# Antibody mutations against a Rho termination factor N-terminal domain-containing protein

The target is a Rho termination factor N-terminal domain-containing protein from Hyphomicrobiales.

Target sequence: MFRRFKRRFEYRNDDGQKVTIPRNWAGEVTEEVAALADAADATLRDRKKAAKADDGESKVKPLAKMTKDELIAEAGLRGITIDPSKTKDEIVSAIEAAASAAS

Starting Fv, with heavy (H:) and light (L:) chains each numbered sequentially: VH: EVQLVESGGGLVKPGGSLRLSCAASGFTFNYVGDHWVRQAPGKGLEWVSSISRSGYFIYYADSVKGRFTISRDNSGNSLFLQMNSLRVEDTAVYYCARGELKKNDGLLSDIIPNWGQGTLVTVSS VL: QSVLTQTPSASGTPGQRVTISCSGSRSNFVRLNIYWFQQFPGAAPQLLIYRNDIRLSGVPARFSGSKSDTSASLAISGLRSEDEAHYYCAAFDHSRLEWVFGGGTKVTVL

Modelled complex:
């Protein structure tokens, strides 16, 4: 069975040897190993599901959860002039205002 | 002062893959993020991709979405561009560039003062 | 197609003033911070101007930037033979979430 691994997973094979599957590895595993890894939440979903997106695994962190330094860097990357004396919430508002004004 | 050096360019057939590297040495004050910019022979500059300092924000030009992947190691000393499903129109010199914040009159702006020398990618049958 | 449009060429004799233009769609352009880059043949681009009109440290004062709601300009006063290069405007397009360059302007010193 094909599986993609989102975290490091370890198991013992039939010979009692410890096998390590590294993070971000993808390949064929036995049904037993797939079941163990799925149960340990170590795999990405490899089953067909209608309208089931993995957009929850976006690399994009919500702006409200970022530190002020991260927000300043992100505003800079988007070519936004930043006033470092502003609060986090004001900087978030500036980033969001730039995006919505461009509609 | 940071110095940037690209590598990994070369000749590849359409549909092939290449991985570009950009080695950063020295120090970047107020590091913002990194960019790949390309220039086809005799043509203008085209932005390809950017990655924020945190790695949380990644941007791609529409022409490369789904084919190219920007990444960086945890130290920020190496920037990468994985290029898959290459096309003839991807033929260009590829530059890496590093952004930093510059203060002027109490305000901060991104500037891109440091660029590598470029590495040539040729996609040809 | 291009968010930023540049005239493809400009020329002048030594000592003249040359102006390069960069324009964009009205709905987005007014909020952009415009960057100007100089590129010599065979070399990487070098930043001249950021935030519309601020010279990077070390850039000669004969380079100046300006911006209106629909266009931006780079002016080179007292044109010198060493100013012969390609010049690009650039900005972050917030509607597309991408950086964009203008098509470039070749400045020729006659």
């Amino acid at each position: 069975m094909f599986r993609r691994f989102k975290r490091r997973f370890e198991y013992r094979n039939d010979d009692g040897q410890k096998v390590t599957i590294p993070r971000n590895w993808a390949g064929e595993v036995t049904e037993e190993v797939a079941a163990l890894a799925d149960a340990a939440d170590a795999t990405l979903r490899d089953r067909k599901k209608a309208a089931k997106a993995d957009d929850g695994e976006s690399k994009v962190k919500p702006l409200a959860k970022m530190t002020k330094d991260e927000l300043i860097a992100e505003a800079g990357l988007r070519g936004i002039t930043i006033d470092p004396s502003k609060t986090k919430d004001e900087i978030v508002s500036a980033i969001e205002a730039a995006a919505s004004a461009a509609s | 002062e940071v110095q940037l050096v690209e590598s990994g360019g070369g000749l590849v057939k359409p549909g092939g893959s290449l991985r570009l590297s950009c080695a950063a040495s020295g120090f970047t004050f107020n590091y913002v993020g990194d960019h790949w910019v390309r220039q086809a022979p005799g043509k203008g500059l085209e932005w390809v991709s950017s990655i924020s300092r945190s790695g949380y924000f990644i941007y791609y030009a529409d022409s490369v979405k789904g084919r190219f992947t920007i990444s960086r190691d945890n130290s920020g000393n190496s920037l990468f561009l994985q290029m898959n499903s290459l096309r003839v129109e991807d033929t260009a010199v590829y530059y890496c560039a590093r952004g930093e914040l510059k203060k002027n009159d109490g305000l901060l702006s991104d500037i891109i003062p440091n660029w590598g020398q470029g590495t040539l990618v040729t996609v040809s049958s | 197609q291009s968010v930023l449009t540049q005239t493809p060429s400009a020329s002048g004799t030594p000592g003249q003033r040359v102006t390069i233009s960069c324009s964009g769609s009205r709905s987005n352009f007014v909020r952009l911070n415009i960057y100007w880059f100089q590129q010599f043949p065979g070399a990487a681009p070098q930043l001249l101007i950021y935030r519309n009109d601020i010279r990077l440290s070390g850039v000669p004062a004969r380079f100046s930037g300006s911006k209106s709601d629909t266009s931006a300009s780079l002016a080179i006063s007292g044109l010198r033979s060493e100013d012969e290069a390609h010049y690009y405007c650039a900005a972050f397009d917030h509607s597309r979430l991408e950086w964009v360059f203008g098509g470039g302007t070749k400045v020729t010193v006659l």

All structures and binding effects here are computed predictions, not measurements.

## CDR-H2 and the target helix

Does H:p.Phe57Tyr/L:p.Asn28Leu weaken or strengthen binding? Neither: predicted binding is about steady, and the starting design remains the current lead. H:Tyr57 keeps phenylalanine's contacts with target Val60, Leu63, Met66 and Glu74 and adds a hydrogen bond to the Lys61 backbone. L:Leu28 loses a faint contact with target Ala102, and the pose shifts. An extra hydrogen bond need not bring a net gain.

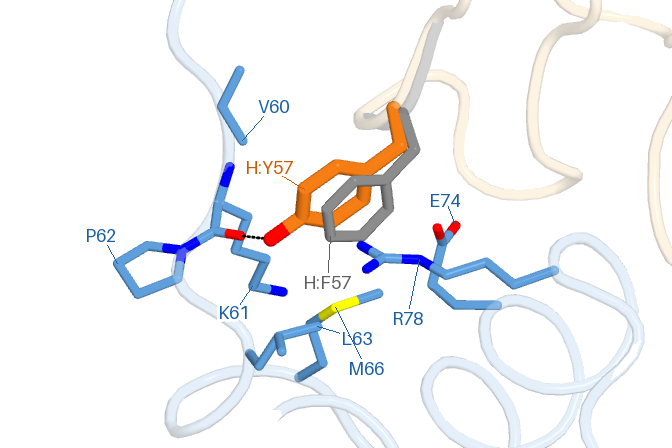
H:p.Phe57Tyr near target Val60, Lys61, Met66 and Glu74, with the old side chain gray, the new one orange and target residues blue. In every panel, a dashed line is a polar contact in that particular model; the text goes by what most predictions agree on, which may be fewer bonds.

Does the H:p.Ser52Phe/H:p.Ser54Gly variant gain or lose affinity? It is predicted to lose a great deal, and cannot be placed reliably on the target. H:Ser52 grazes target Glu74 and Leu77, and H:Ser54 grazes Glu70. Phenylalanine may crowd this helix, or glycine may loosen CDR-H2.

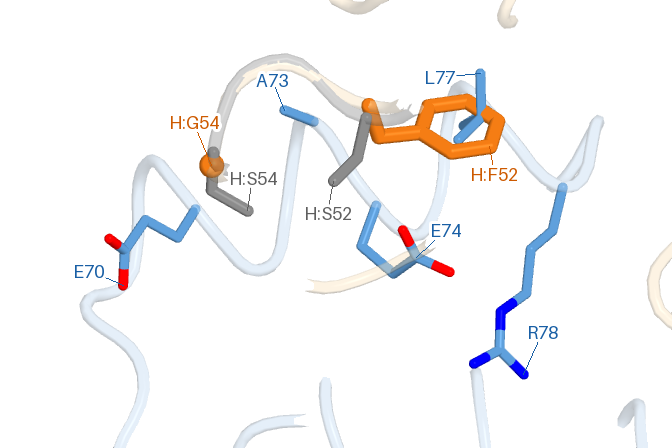
H:p.Ser52Phe/H:p.Ser54Gly with target Glu70, Glu74 and Leu77.

Is H:p.Val32Ile/H:p.Gly99Ala an upgrade over the current lead? Yes, it is a predicted upgrade, and both mutations carry forward. In CDR-H1, H:Val32 rests against target Leu77, whereas H:Ile32 meets Ala73 and Gly76. In CDR-H3, H:Ala99 brushes target Leu77, where glycine has no lasting contact. As the pose moves, H:Arg53 loses its hydrogen bond to the target Asp69 backbone and H:Tyr59 stops packing against Leu77. Small nonpolar additions may fit the helix better, though neither is tested alone.

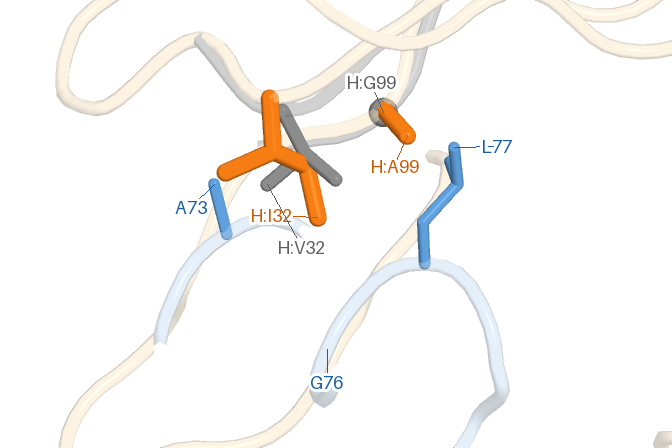
H:p.Val32Ile/H:p.Gly99Ala with target Ala73, Gly76 and Leu77.

## The light chain and the flanking heavy loops

Is H:p.Gly106Arg/L:p.His94Lys worth synthesizing for tighter binding? No, it is expected to bind far worse, and no dependable complex emerges. L:His94 lies against target Arg78, Ile80 and Ala98, so lysine could bring charge repulsion. H:Gly106, which skims target Pro84, may also supply flexibility that arginine lacks.

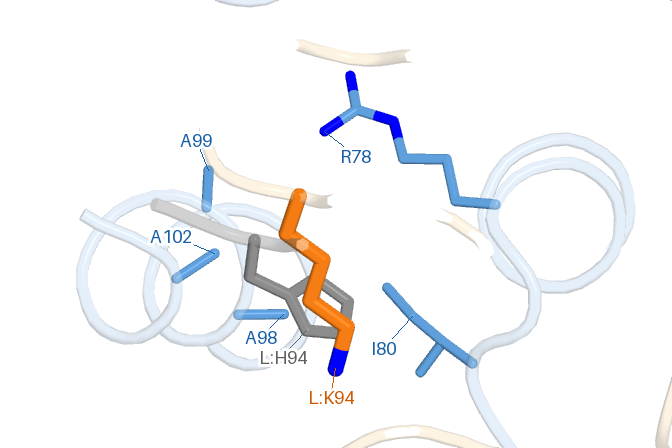
L:p.His94Lys with target Arg78, Ile80 and Ala98.

Does L:p.Tyr35Ser/L:p.Phe92Trp push affinity up or down? Sharply down in the prediction, leaving the pose uncertain. L:Phe92 sits against target Arg78, while L:Tyr35 just reaches Gly79. Tryptophan may be too large there, or removing the tyrosine ring may undermine nearby loops.

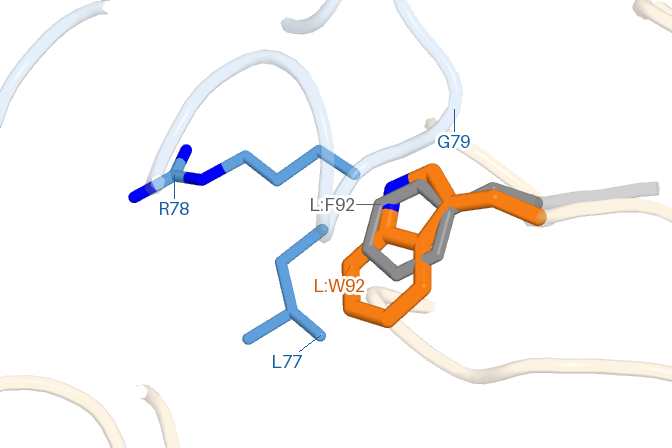
L:p.Phe92Trp with target Leu77, Arg78 and Gly79.

Does H:p.Ser54Asn/H:p.Phe57Tyr/L:p.His94Phe weaken or strengthen binding? It weakens predicted binding. In a shifted pose, H:Asn54 gains a hydrogen bond to target Glu70, L:Phe94 adds Ala102 to histidine's contacts, and H:Ile32 reaches Leu77. H:Tyr57 keeps target Met66 but trades Leu63 and Glu74 for Lys61. With so much gained, the contacts do not readily explain the decline.

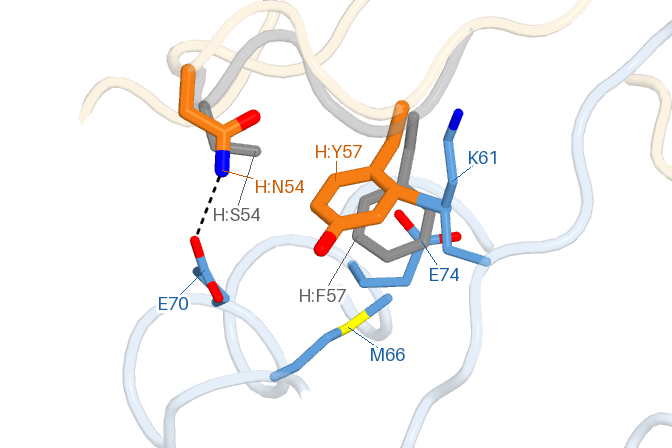
H:p.Ser54Asn/H:p.Phe57Tyr with target Lys61, Met66, Glu70 and Glu74.

Is H:p.Gly55Val/H:p.Leu101Arg/H:p.Leu107His an upgrade? No, it is a large predicted downgrade, without a trustworthy pose. H:Leu107 lies along target Thr81 and Asp83, and H:Leu101 lightly meets Ile72, Gly76 and Ile82. Polar replacements may suit these sites poorly, especially arginine beside the isoleucines. H:Gly55 makes no stable contact, but valine could strain its turn.

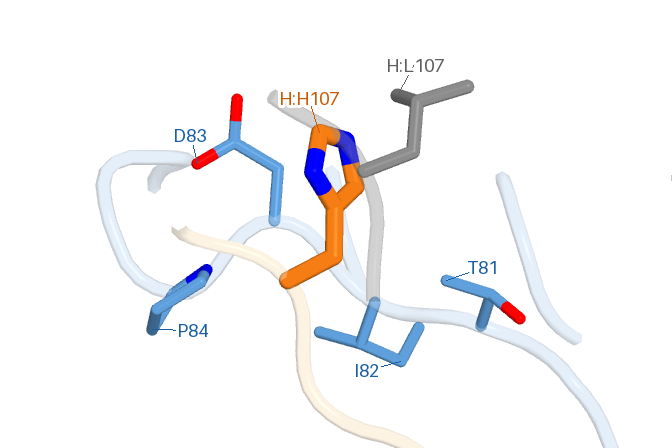
H:p.Leu107His with target Thr81 through Pro84.

Is L:p.Arg31Asn worth making for tighter binding? Probably not: computed binding looks unchanged, so the current lead stays. L:Arg31 leans on target Ala101, which the shorter asparagine hardly reaches in the adjusted pose. That contact appears to matter little.

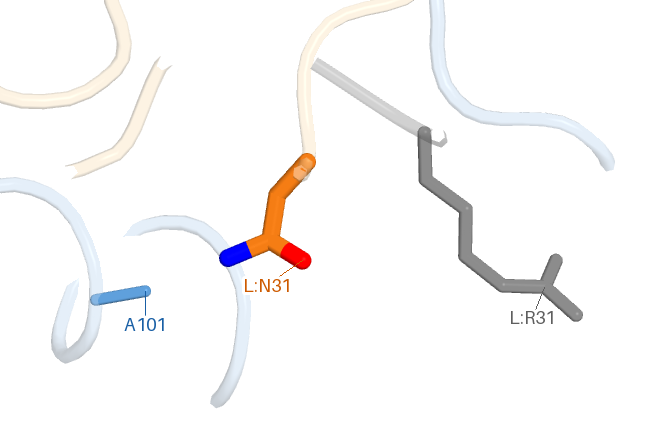
L:p.Arg31Asn with target Ala101.

## The heavy chain around target Leu77

Does H:p.Gly33Pro move affinity up or down? Far down, by prediction, with no reliable placement of the antibody. H:Gly33 only grazes target Leu77, but proline adds a ring and restricts the backbone. It may distort CDR-H1 or crowd the helix.

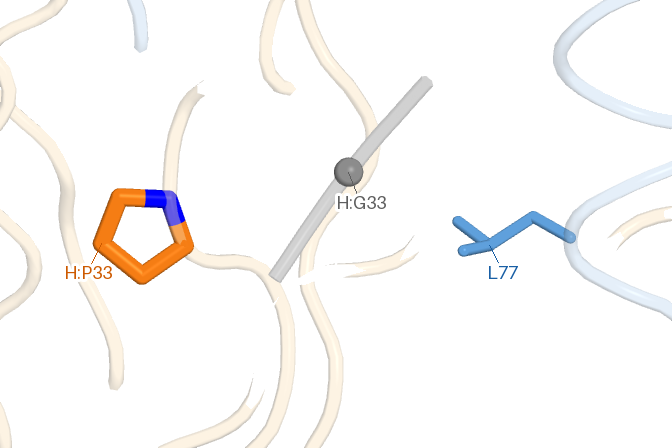
H:p.Gly33Pro with target Leu77.

Does H:p.Ile32Tyr/H:p.Ser54Gln weaken or strengthen binding? It greatly weakens modelled binding, and the pose is unresolved. H:Ile32 fits against target Ala73 and Gly76, whose small size lets the chains approach closely. Tyrosine may not fit. H:Ser54 has no regular partner, although this round cannot exclude an effect of glutamine.

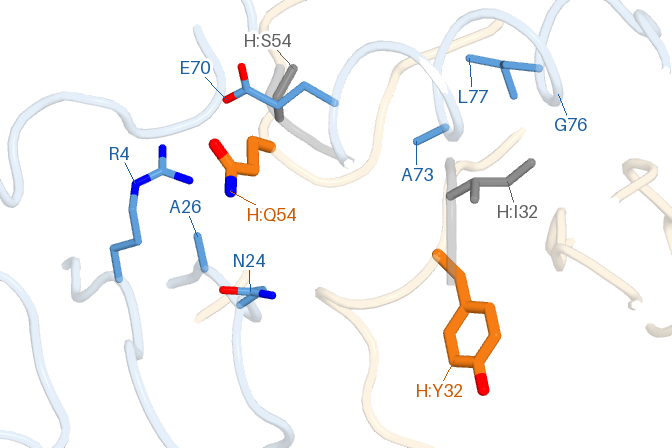
H:p.Ile32Tyr/H:p.Ser54Gln with target Glu70, Ala73, Gly76 and Leu77.

Does H:p.Ile51Tyr/H:p.Ser54Ala/H:p.Ala99Trp gain or lose affinity? It loses predicted affinity. H:Trp99 presses on target Leu77 more than alanine does, while H:Tyr51 swaps a faint Leu77 contact for faint ones with target Asp54 and Lys59. H:Ala54, like serine, stays unengaged. H:Tyr56 gains a hydrogen bond to target Lys61 and packing against Glu70. These gains do not explain the loss; perhaps the larger rings force the accompanying change of pose.

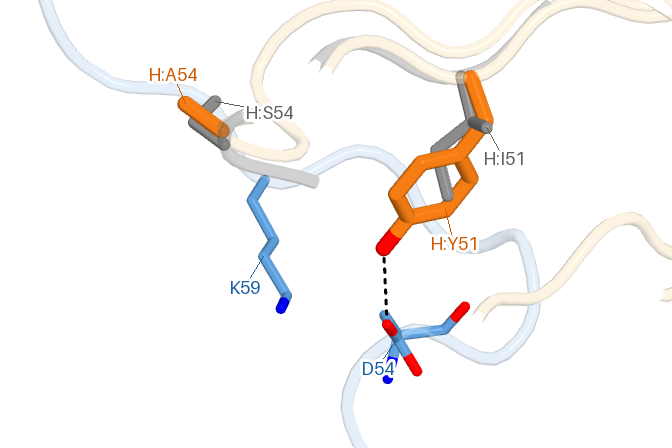
H:p.Ile51Tyr/H:p.Ser54Ala with target Asp54 and Lys59.

## CDR-H3 and CDR-H2 on either side of the helix

Is H:p.Asp110Leu an upgrade over the current lead? Yes, predicted binding improves, and the mutation is kept. H:Asp110 lies against target Gly76, yet leucine only brushes it. The pose shifts, with H:Ile32 gaining packing against target Leu77 and L:Trp99 losing it. The benefit may come from removing a charge that has no partner on this nonpolar patch.

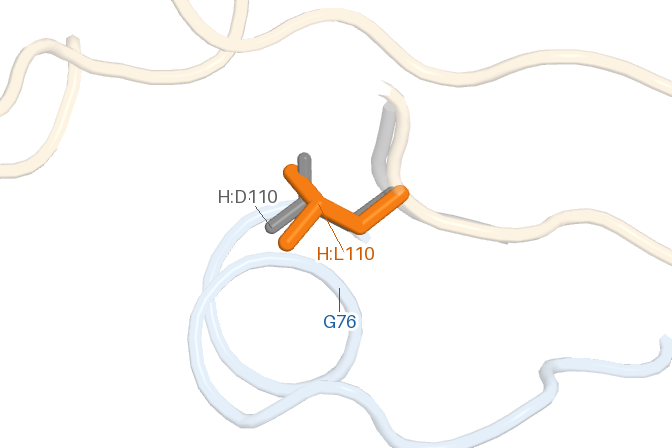
H:p.Asp110Leu with target Gly76.

Is H:p.Arg53Lys/H:p.Phe57Tyr/H:p.Ser109Asn worth synthesizing for tighter binding? Likely yes: it is predicted to bind better and becomes the current lead. Where serine scarcely reaches target Thr81, the longer H:Asn109 packs against it and forms a hydrogen bond. H:Tyr57 keeps target Met66 and Glu74 and exchanges Leu63 for Val60 and Lys61 as the pose moves. Neither H:Arg53 nor H:Lys53 holds a contact. Since H:Tyr57 also appears in a level round and a losing one, asparagine is a plausible contributor, but its effect is not isolated.

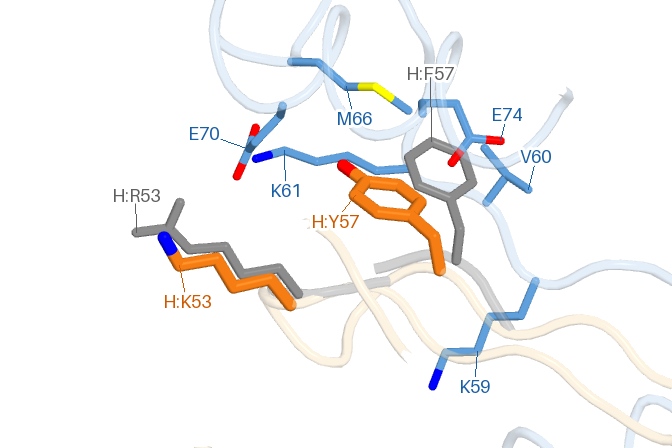
H:p.Arg53Lys/H:p.Phe57Tyr with target Val60, Lys61, Met66 and Glu74.

Does H:p.Tyr59Arg/H:p.Ala99Leu/H:p.Leu101Glu push affinity up or down? Down, according to the prediction. H:Tyr59 hydrogen-bonds to target Glu74 and Arg78; arginine loses both bonds and puts a like charge near Arg78, a likely penalty. H:Leu99 still only skims target Leu77, and H:Glu101 retains just a faint Ile72 contact. The altered pose gains backbone hydrogen bonds to target Gly56 and Ser58 and restores L:Trp99 packing against Leu77, but H:Ile32 loses its packing on Leu77 and L:His94 on Arg78.

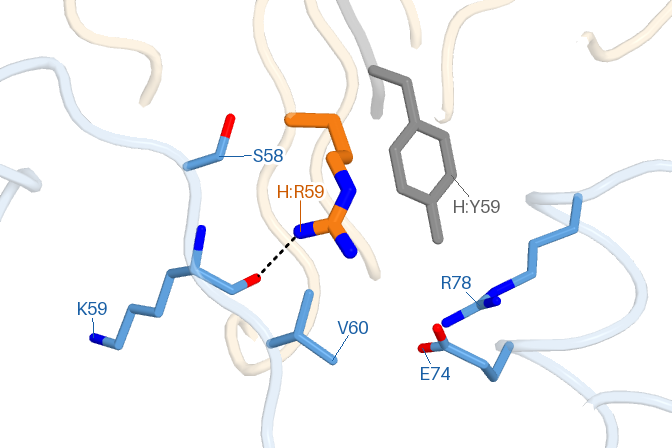
H:p.Tyr59Arg with target Val60, Glu74 and Arg78.

Does H:p.Gly106Arg/H:p.Leu107Phe/H:p.Leu108Thr weaken or strengthen binding? It weakens computed binding and is not kept. H:Arg106 turns glycine's slight contact with target Asp83 into a salt bridge, and H:Phe107 retains Thr81 and Asp83. H:Thr108 keeps the backbone pairing with target Ile82 but replaces leucine's packing there with another hydrogen bond. In the shifted pose, lost nonpolar contact or loop flexibility may outweigh the polar gains.

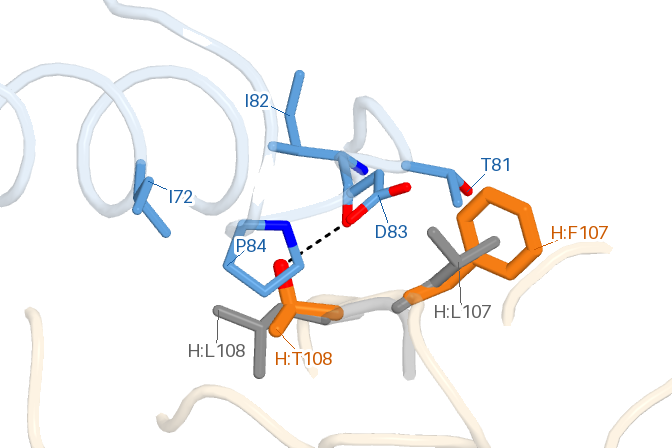
H:p.Leu107Phe/H:p.Leu108Thr with target Thr81 through Pro84.

## The whole interface

The best design carries H:p.Val32Ile/H:p.Arg53Lys/H:p.Phe57Tyr/H:p.Gly99Ala/H:p.Ser109Asn/H:p.Asp110Leu, with an unchanged light chain. It is predicted to bind far better than the start, through a confidently modelled interface.

Final sequence: VH: EVQLVESGGGLVKPGGSLRLSCAASGFTFNYIGDHWVRQAPGKGLEWVSSISKSGYYIYYADSVKGRFTISRDNSGNSLFLQMNSLRVEDTAVYYCARAELKKNDGLLNLIIPNWGQGTLVTVSS VL: QSVLTQTPSASGTPGQRVTISCSGSRSNFVRLNIYWFQQFPGAAPQLLIYRNDIRLSGVPARFSGSKSDTSASLAISGLRSEDEAHYYCAAFDHSRLEWVFGGGTKVTVL

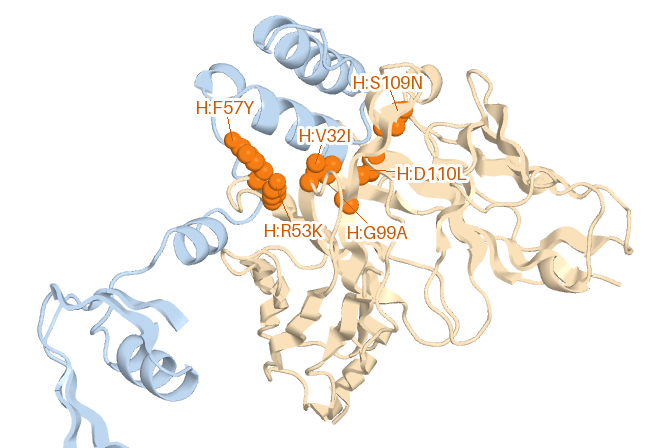
The final complex, with the target pale blue, the binder pale orange and side chains differing from the start as orange spheres.

Along target Ala73, Gly76 and Leu77, the predictions favor modest nonpolar side chains: H:Ile32, H:Ala99 and H:Leu110. They favor aromatics beside target Val60 and Glu74, with H:Tyr57 packing and H:Tyr59 bonding to Glu74 and Arg78. On the target loop from Gly79 to Pro84, they favor leucines at H:107 and H:108, backbone pairing with Ile82, and neutral amides, H:Asn109 and L:Asn33, at Thr81. The rings of L:Phe92, L:His94 and L:Trp99 cover target Leu77 through Ile80.

The predictions disfavor proline at H:33 and aspartate at H:110. Less certainly, because the mutations come in groups, they disfavor large rings at H:32, H:52 and H:99, positive charge near target Arg78, either charge at H:101, and arginine at H:106.